The binder covered a surface of the 2Fe-2S ferredoxin from Acaryochloris made of two loops and nearby helical stretches, where exposed hydrophobic side chains lay among acidic ones. All the structures here were predicted, and each verdict on binding came from scoring a modelled interface, not from an experiment.

Target: MGYDVTLVNEATGEENTIFVSEDEFIYDAAELEGIELPASCRSGSCITCVSKVVNGDVEHDHSILSDAEEDAGFMLTCCAYARSNCTILVNQEDELLDFSTVA

Starting binder, 81 residues: SLKNPLQLAFKYEILIRAAIYKKPKKAMIFAEMMYEAVKLIKDKKEKEIYFDMIREFLTTLAENFPDEVEKEVDELLKKIN

Co-folded model of the target and the binder:
């Protein structure tokens, strides 16, 4: 069982829709489809993979993100499951850095 | 929700490393937040390890971005020492 996840890169205009099983991380599913997402640690101990869910639901296995950051839609593709069909803006590191300084 | 001091120190370390060369004023704010978390660490040896890490970040900021953050770096170093 799984969901269609649309990965949007606003800087390049690229959009890719992939199928993500409910028990796999979004990053891993993208990698299997040949879509290269930013990652460094792959364990949730960096923010290189940070993205923003703009429609749909995700669930983190674990996360360094605050409740406020998650409420704003920030998510880590390397340690998040899809919980609905969703649209995700990739490459949101700078956006998270800006958001975190006003909290 | 609010995390224990070690988890917060780790979060701010990550944010500093992401920001330090491209957004030095934000990295400086994160260093101040890291300091506030590290102050709450009870184990003195562990606390000093994190204070040393903050000093290294502050040295990097002052060396690479002296016109942007020098005053803030000097002020935070006084608090740590």
């Amino acid at each position: 069982m799984g969901y269609d996840v649309t990965l949007v890169n606003e800087a390049t205009g690229e959009e890719n829709t992939i199928f993500v099983s409910e028990d796999e991380f979004i990053y891993d599913a993208a990698e299997l489809e040949g879509i290269e997402l930013p990652a460094s640690c792959r364990s949730g101990s960096c923010i290189t993979c940070v993205s923003k869910v703009v429609n749909g639901d995700v669930e983190h296995d674990h996360s360094i993100l605050s409740d406020a950051e998650e409420d704003a839609g920030f998510m880590l593709t390397c340690c998040a499951y899809a919980r609905s069909n969703c649209t995700i803006l990739v490459n949101q590191e700078d956006e998270l850095l800006d958001f975190s300084t006003v909290a | 929700s609010l995390k224990n001091p070690l988890q917060l120190a780790f979060k701010y370390e990550i944010l500093i490393r992401a920001a330090i060369y491209k957004k030095p004023k934000k990295a400086m704010i994160f260093a101040e937040m890291m300091y506030e978390a590290v102050k709450l660490i009870k184990d003195k040896k562990e606390k000093e390890i994190y204070f040393d890490m903050i000093r290294e970040f502050l040295t990097t900021l002052a060396e690479n971005f002296p016109d942007e953050v020098e005053k803030e770096v000097d002020e935070l170093l006084k608090k740590i020492n």

The binder's first helix lay across the target's S45, C46, I47 and I64 and reached L97, while its second helix met the target's L97 to T101 stretch. Every substitution below was made in the binder, on the best design so far.

### Variant 1: I14T+A19W

I14 had rested against the target's S45, C46, I47 and I64, and A19 against its L97. The variant ranked far lower, with no reliable binding pose. Threonine may have underfilled a hydrophobic site, or tryptophan may have crowded a tight one; the pairing left this open.

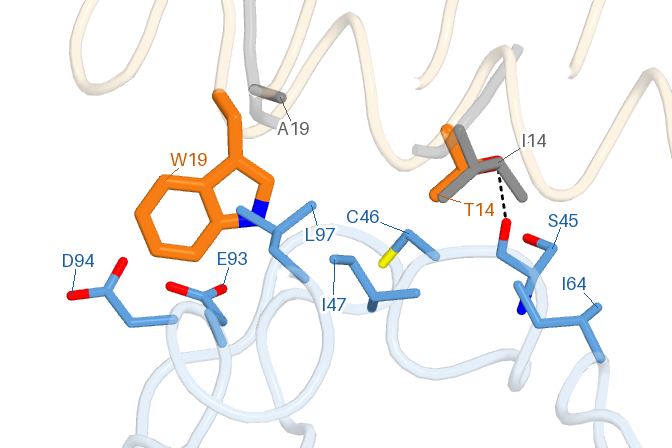
I14T+A19W near target S45, C46, I47, I64 and L97, with old side chains gray, new ones orange and target residues blue. Only one of the repeated predictions is pictured each time, with dashes for its possible hydrogen bonds; the discussion ignores those that don't recur across predictions.

### Variant 2: I14M

Here I14, between the target's S45–I47 loop and I64, was changed alone. The design ranked lower. Methionine touched only target C46, suggesting that a flexible, unbranched chain filled this space less well than isoleucine despite being hydrophobic.

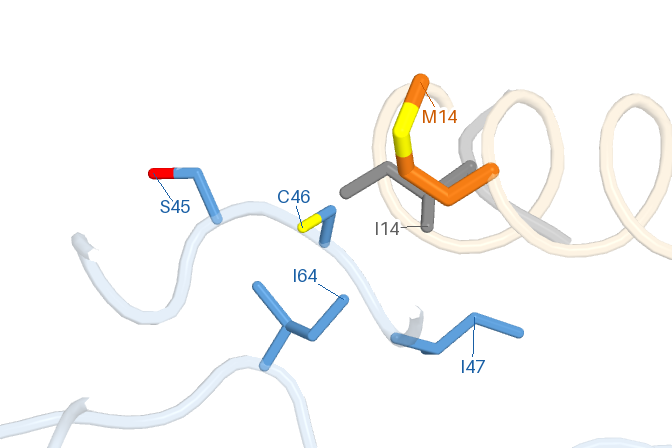
I14M beside target S45, C46, I47 and I64.

### Variant 3: F10D

F10, a turn earlier on the first helix, had leaned on the target's S45 and I64. The ranking hardly moved. Aspartate made no lasting contact, so the ring's packing probably contributed little, and the substitution was not kept.

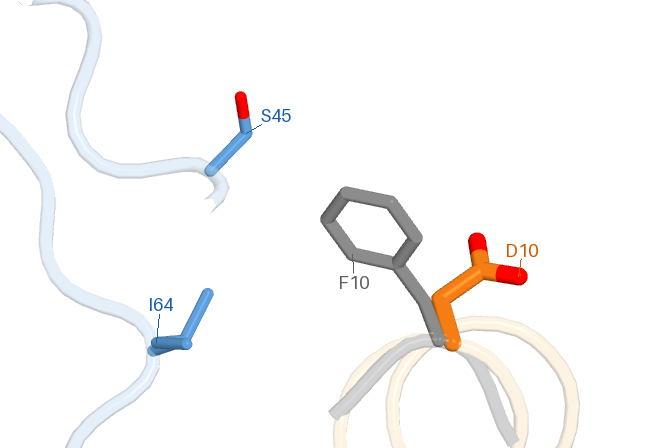
F10D beside target S45 and I64.

### Variant 4: K11R+A18R

K11 had formed a salt bridge with the target's E69, and A18 had touched its I47 and L97. This pair ranked higher and became the best design so far.

R11 kept the bridge and added a hydrogen bond to the backbone of target I64. R18 lay along the target's I47, T48, E93 and L97 and formed a salt bridge with E93. Arginine plausibly suited this mixed surface because its stem can pack while its charged tip reaches an acid. Neither substitution was tested alone, so the credit was shared.

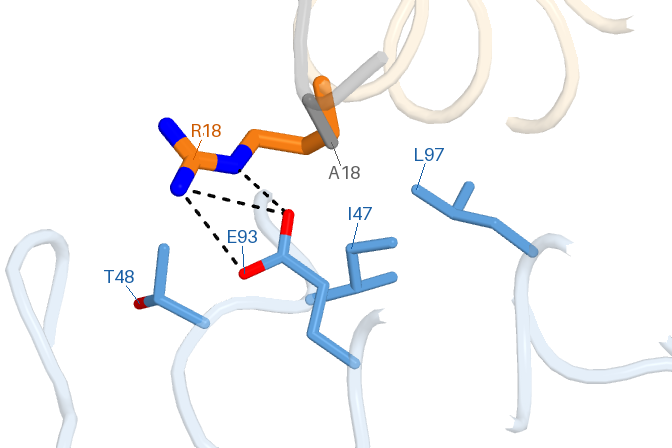
A18R among target I47, T48, E93 and L97.

### Variant 5: A19Y

A19 had put its small methyl group against the target's L97. With tyrosine there, the design ranked far lower and could not be placed confidently on the target. The helix probably passed too close to leave room for a ring, which would also fit the earlier variant containing A19W.

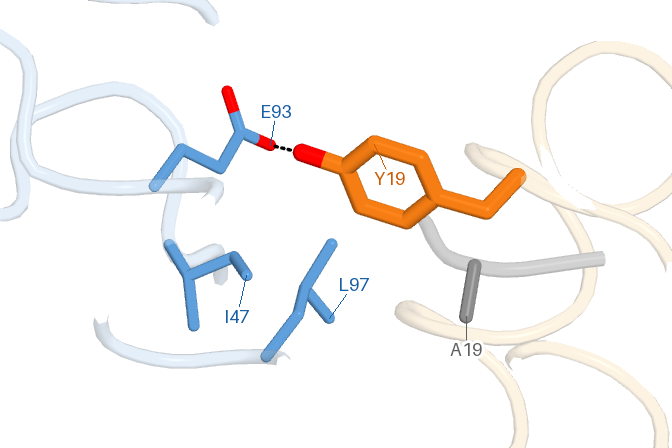
A19Y near target I47, E93 and L97.

### Variant 6: R18L+F30L

R18 had spanned the target's I47, T48, E93 and L97, and F30, on the second helix, had covered its L97 and S100. The double leucine variant ranked lower.

L18 still touched target E93 and L97 but could form no salt bridge, and L30 only grazed target T101. Elsewhere, binder I14 lost target C46, and binder K23 stopped packing against target D94 and L97. Either shorter side chain could have loosened the fit.

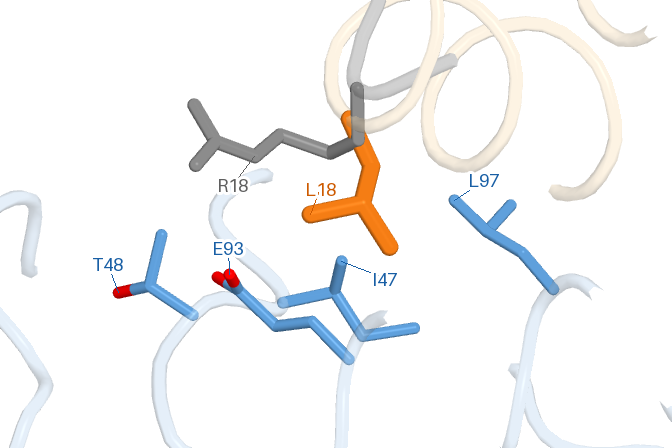
R18L among target I47, T48, E93 and L97.

### Variant 7: I14Y

Tyrosine replaced I14, which had nestled among the target's S45, C46, I47 and I64. The variant ranked far lower, and no trustworthy pose emerged. Together with the methionine result, this suggested a site that selected for shape, with a rigid ring too large for it.

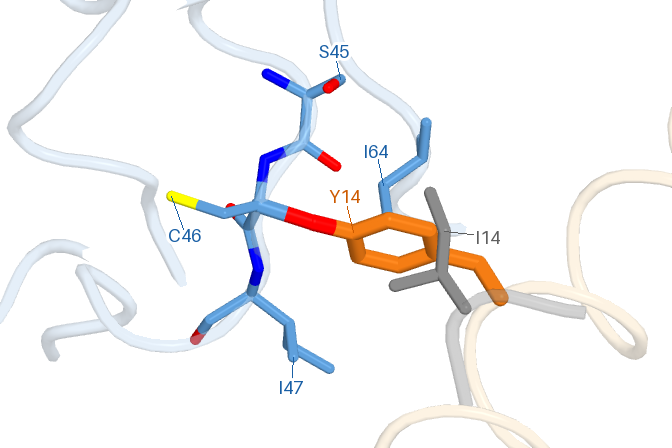
I14Y beside target S45, C46, I47 and I64.

### Variant 8: F10L

Leucine took the place of F10 and its packing against the target's S45 and I64. The design ranked about level and was not kept. Like aspartate, leucine held no consistent contact, and the similar outcomes of such different residues implied a tolerant position.

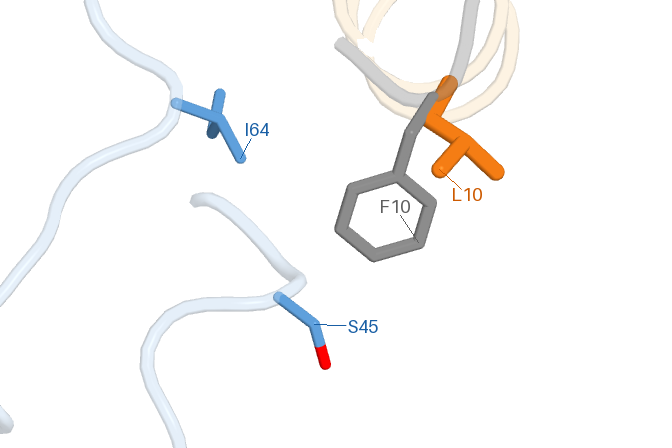
F10L beside target S45 and I64.

### Variant 9: R11K+M33K

R11 had bonded to the target's E69 and I64 backbone, while M33, on the second helix, had touched its V102. The result ranked far lower and lacked a dependable pose. Lysine at 11 had been compatible with the starting complex, so suspicion fell on placing a charge at the hydrophobic M33 site, though that was never tested separately.

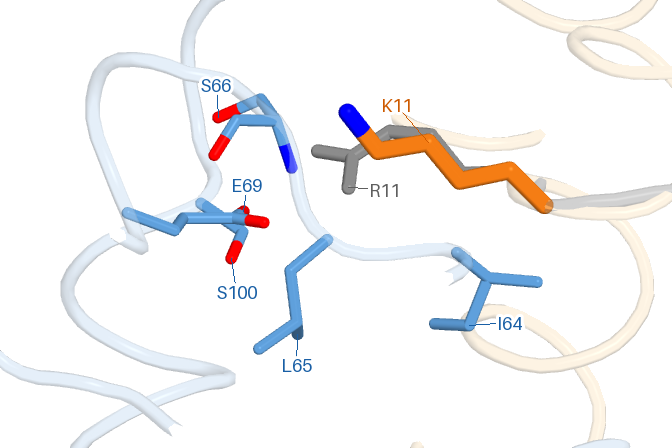
R11K, with the variant laid onto the earlier design's pose, near target I64, L65, S66 and E69.

### Variant 10: I14Q+R18T

I14 had packed against the target's S45–I47 loop and I64, and R18 had reached from its I47 and T48 to E93 and L97. Together these substitutions ranked lower.

Q14 retained only target S45 and I64. T18 still touched target I47, E93 and L97, but lost T48 and the salt bridge. Binder K26 gained a bridge to target D98, which apparently did not make up for poorer packing, lost charge or both.

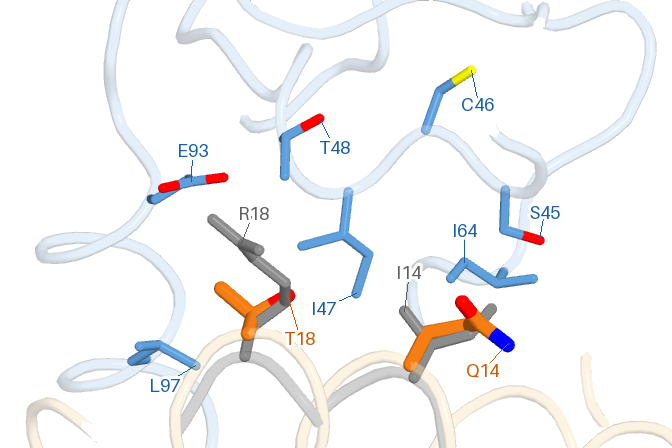
I14Q+R18T near target S45, C46, I47, T48, I64, E93 and L97.

### Variant 11: L2V

L2, in the binder's N-terminal loop, had touched the target's I64 and L65. Valine left the ranking essentially unchanged and was not carried forward. It kept the I64 contact, while binder S1 packed against target D67 and binder K3 formed a salt bridge with it. The loop seemed able to trade contacts at little cost.

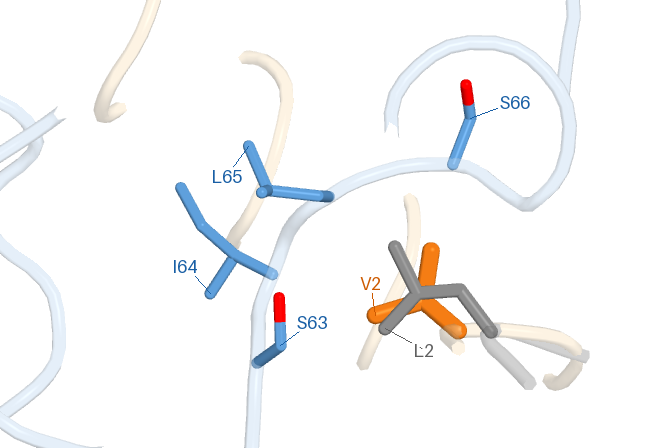
L2V beside target S63, I64, L65 and S66.

### Variant 12: L2T

The same L2, lying against the target's I64 and L65, became threonine. This variant ranked higher and took over as the best design so far. T2 had no persistent target contact, so the contacts did not explain the gain. A small polar residue may simply have suited an exposed terminus.

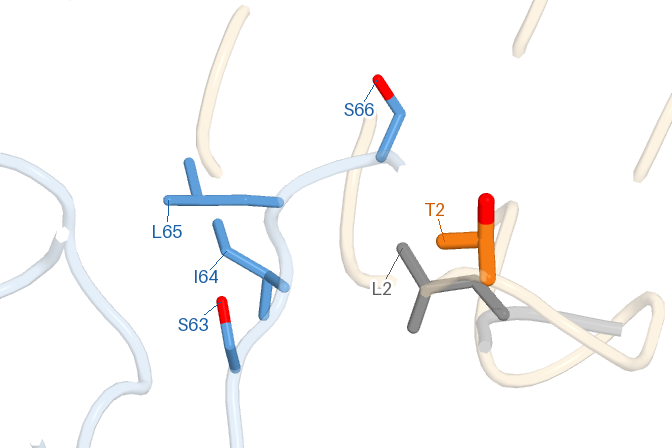
L2T beside target S63, I64, L65 and S66.

### Variant 13: F10E+R18K

F10 had touched the target's S45 and I64, and R18 had packed against its I47, T48 and E93, with a salt bridge to E93. The combination ranked lower.

E10 only brushed target S45. K18 touched target I47 and E93 and hydrogen-bonded to T48, but the salt bridge was gone despite the retained charge. Given the earlier tolerance at position 10, losing arginine's reach was the likelier cause, although another acid facing an acidic target could also have hurt.

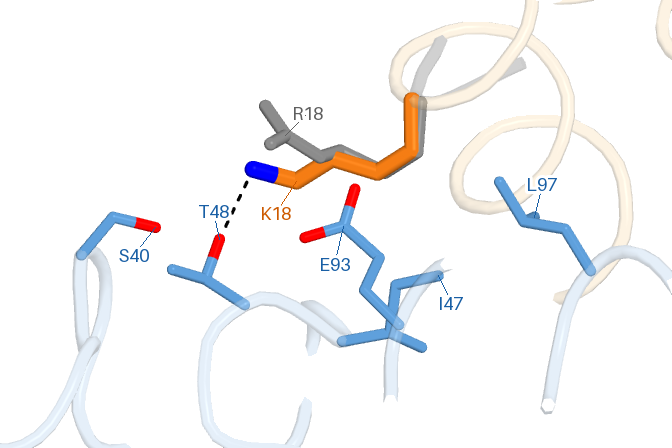
R18K near target I47, T48, E93 and L97.

### Variant 14: K26V

K26, early in the second helix, had lain against the target's D98 and T101. Valine ranked higher, giving a new best design so far. V26 packed against target L97 and T101, and binder M33 also gained contact with T101. The lysine had not been forming a salt bridge in the preceding design, so a compact hydrophobic group probably made better use of the spot.

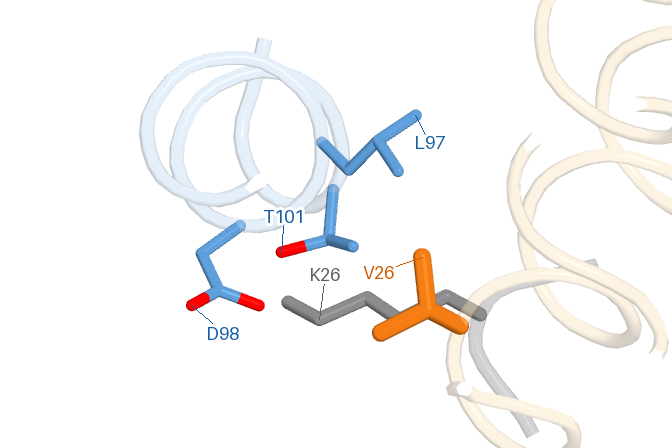
K26V beside target L97, D98 and T101.

### Variant 15: M28I+I49R

Neither M28 on the second helix nor I49 on the third had been in regular contact with the target. The variant ranked much the same and was not kept. The new side chains also stayed clear of the target, which likely explained the lack of effect.

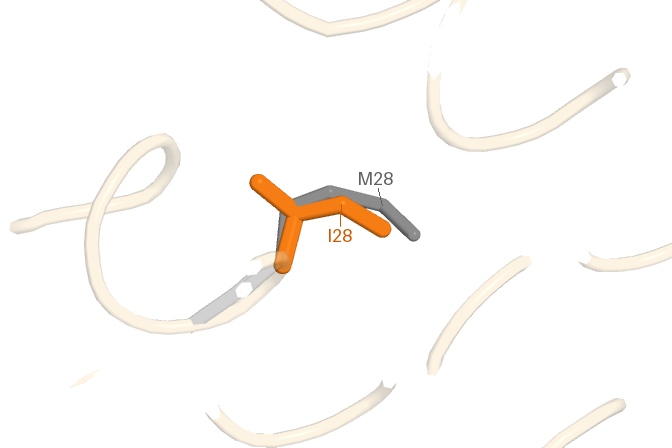
M28I, with no target residue close enough to be drawn.

### Variant 16: D67N

The binder's own D67, on its fourth helix, had no stable target contact. Asparagine made no real difference to the ranking and was not adopted. It made no steady contact either, so removing a charge away from the interface appeared to matter little.

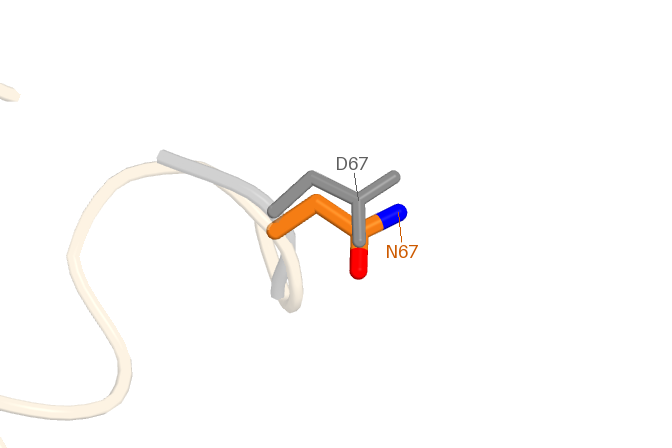
Binder D67N, with no target residue close enough to be drawn.

### What the predictions favor

The best design overall was variant 14, carrying L2T+K11R+A18R+K26V. It ranked far higher than the start and had a confidently predicted interface.

Final binder: STKNPLQLAFRYEILIRRAIYKKPKVAMIFAEMMYEAVKLIKDKKEKEIYFDMIREFLTTLAENFPDEVEKEVDELLKKIN

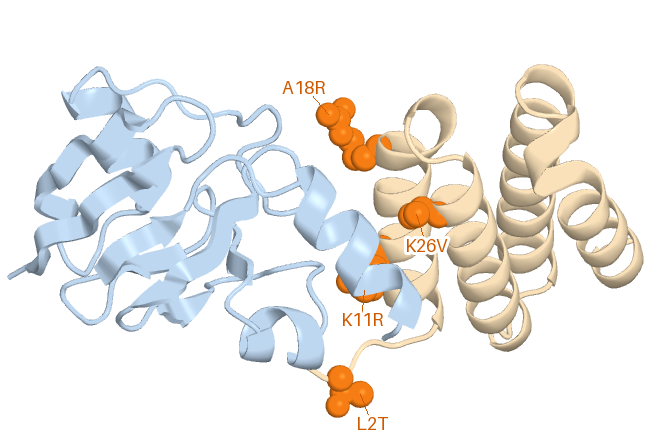
The whole final complex, with the target pale blue, the binder pale orange and side chains that differ from the start as orange spheres.

On the first helix, the predictions favored isoleucine at binder position 14 against the target's S45, C46 and I64, and a small residue at 19 against target L97. Arginines at 11 and 18, introduced together, paired with target E69 and E93 while also engaging neighboring backbone or side chains. Binder K22 and K23 supplied further salt bridges to target E93, D94 and D98, though neither was varied.

On the second helix, the modelled interface favored hydrophobic cover over the target's L97 to T101 stretch, from valine at 26 alongside I29, F30 and M33. Threonine was preferred at binder position 2, and position 10 was forgiving.

The changes to avoid were rings at 14 or 19 and methionine at 14. On the weaker evidence of paired substitutions, the predictions also disfavored polar residues at 14, replacing R18, shrinking F30 and putting a charge at 33.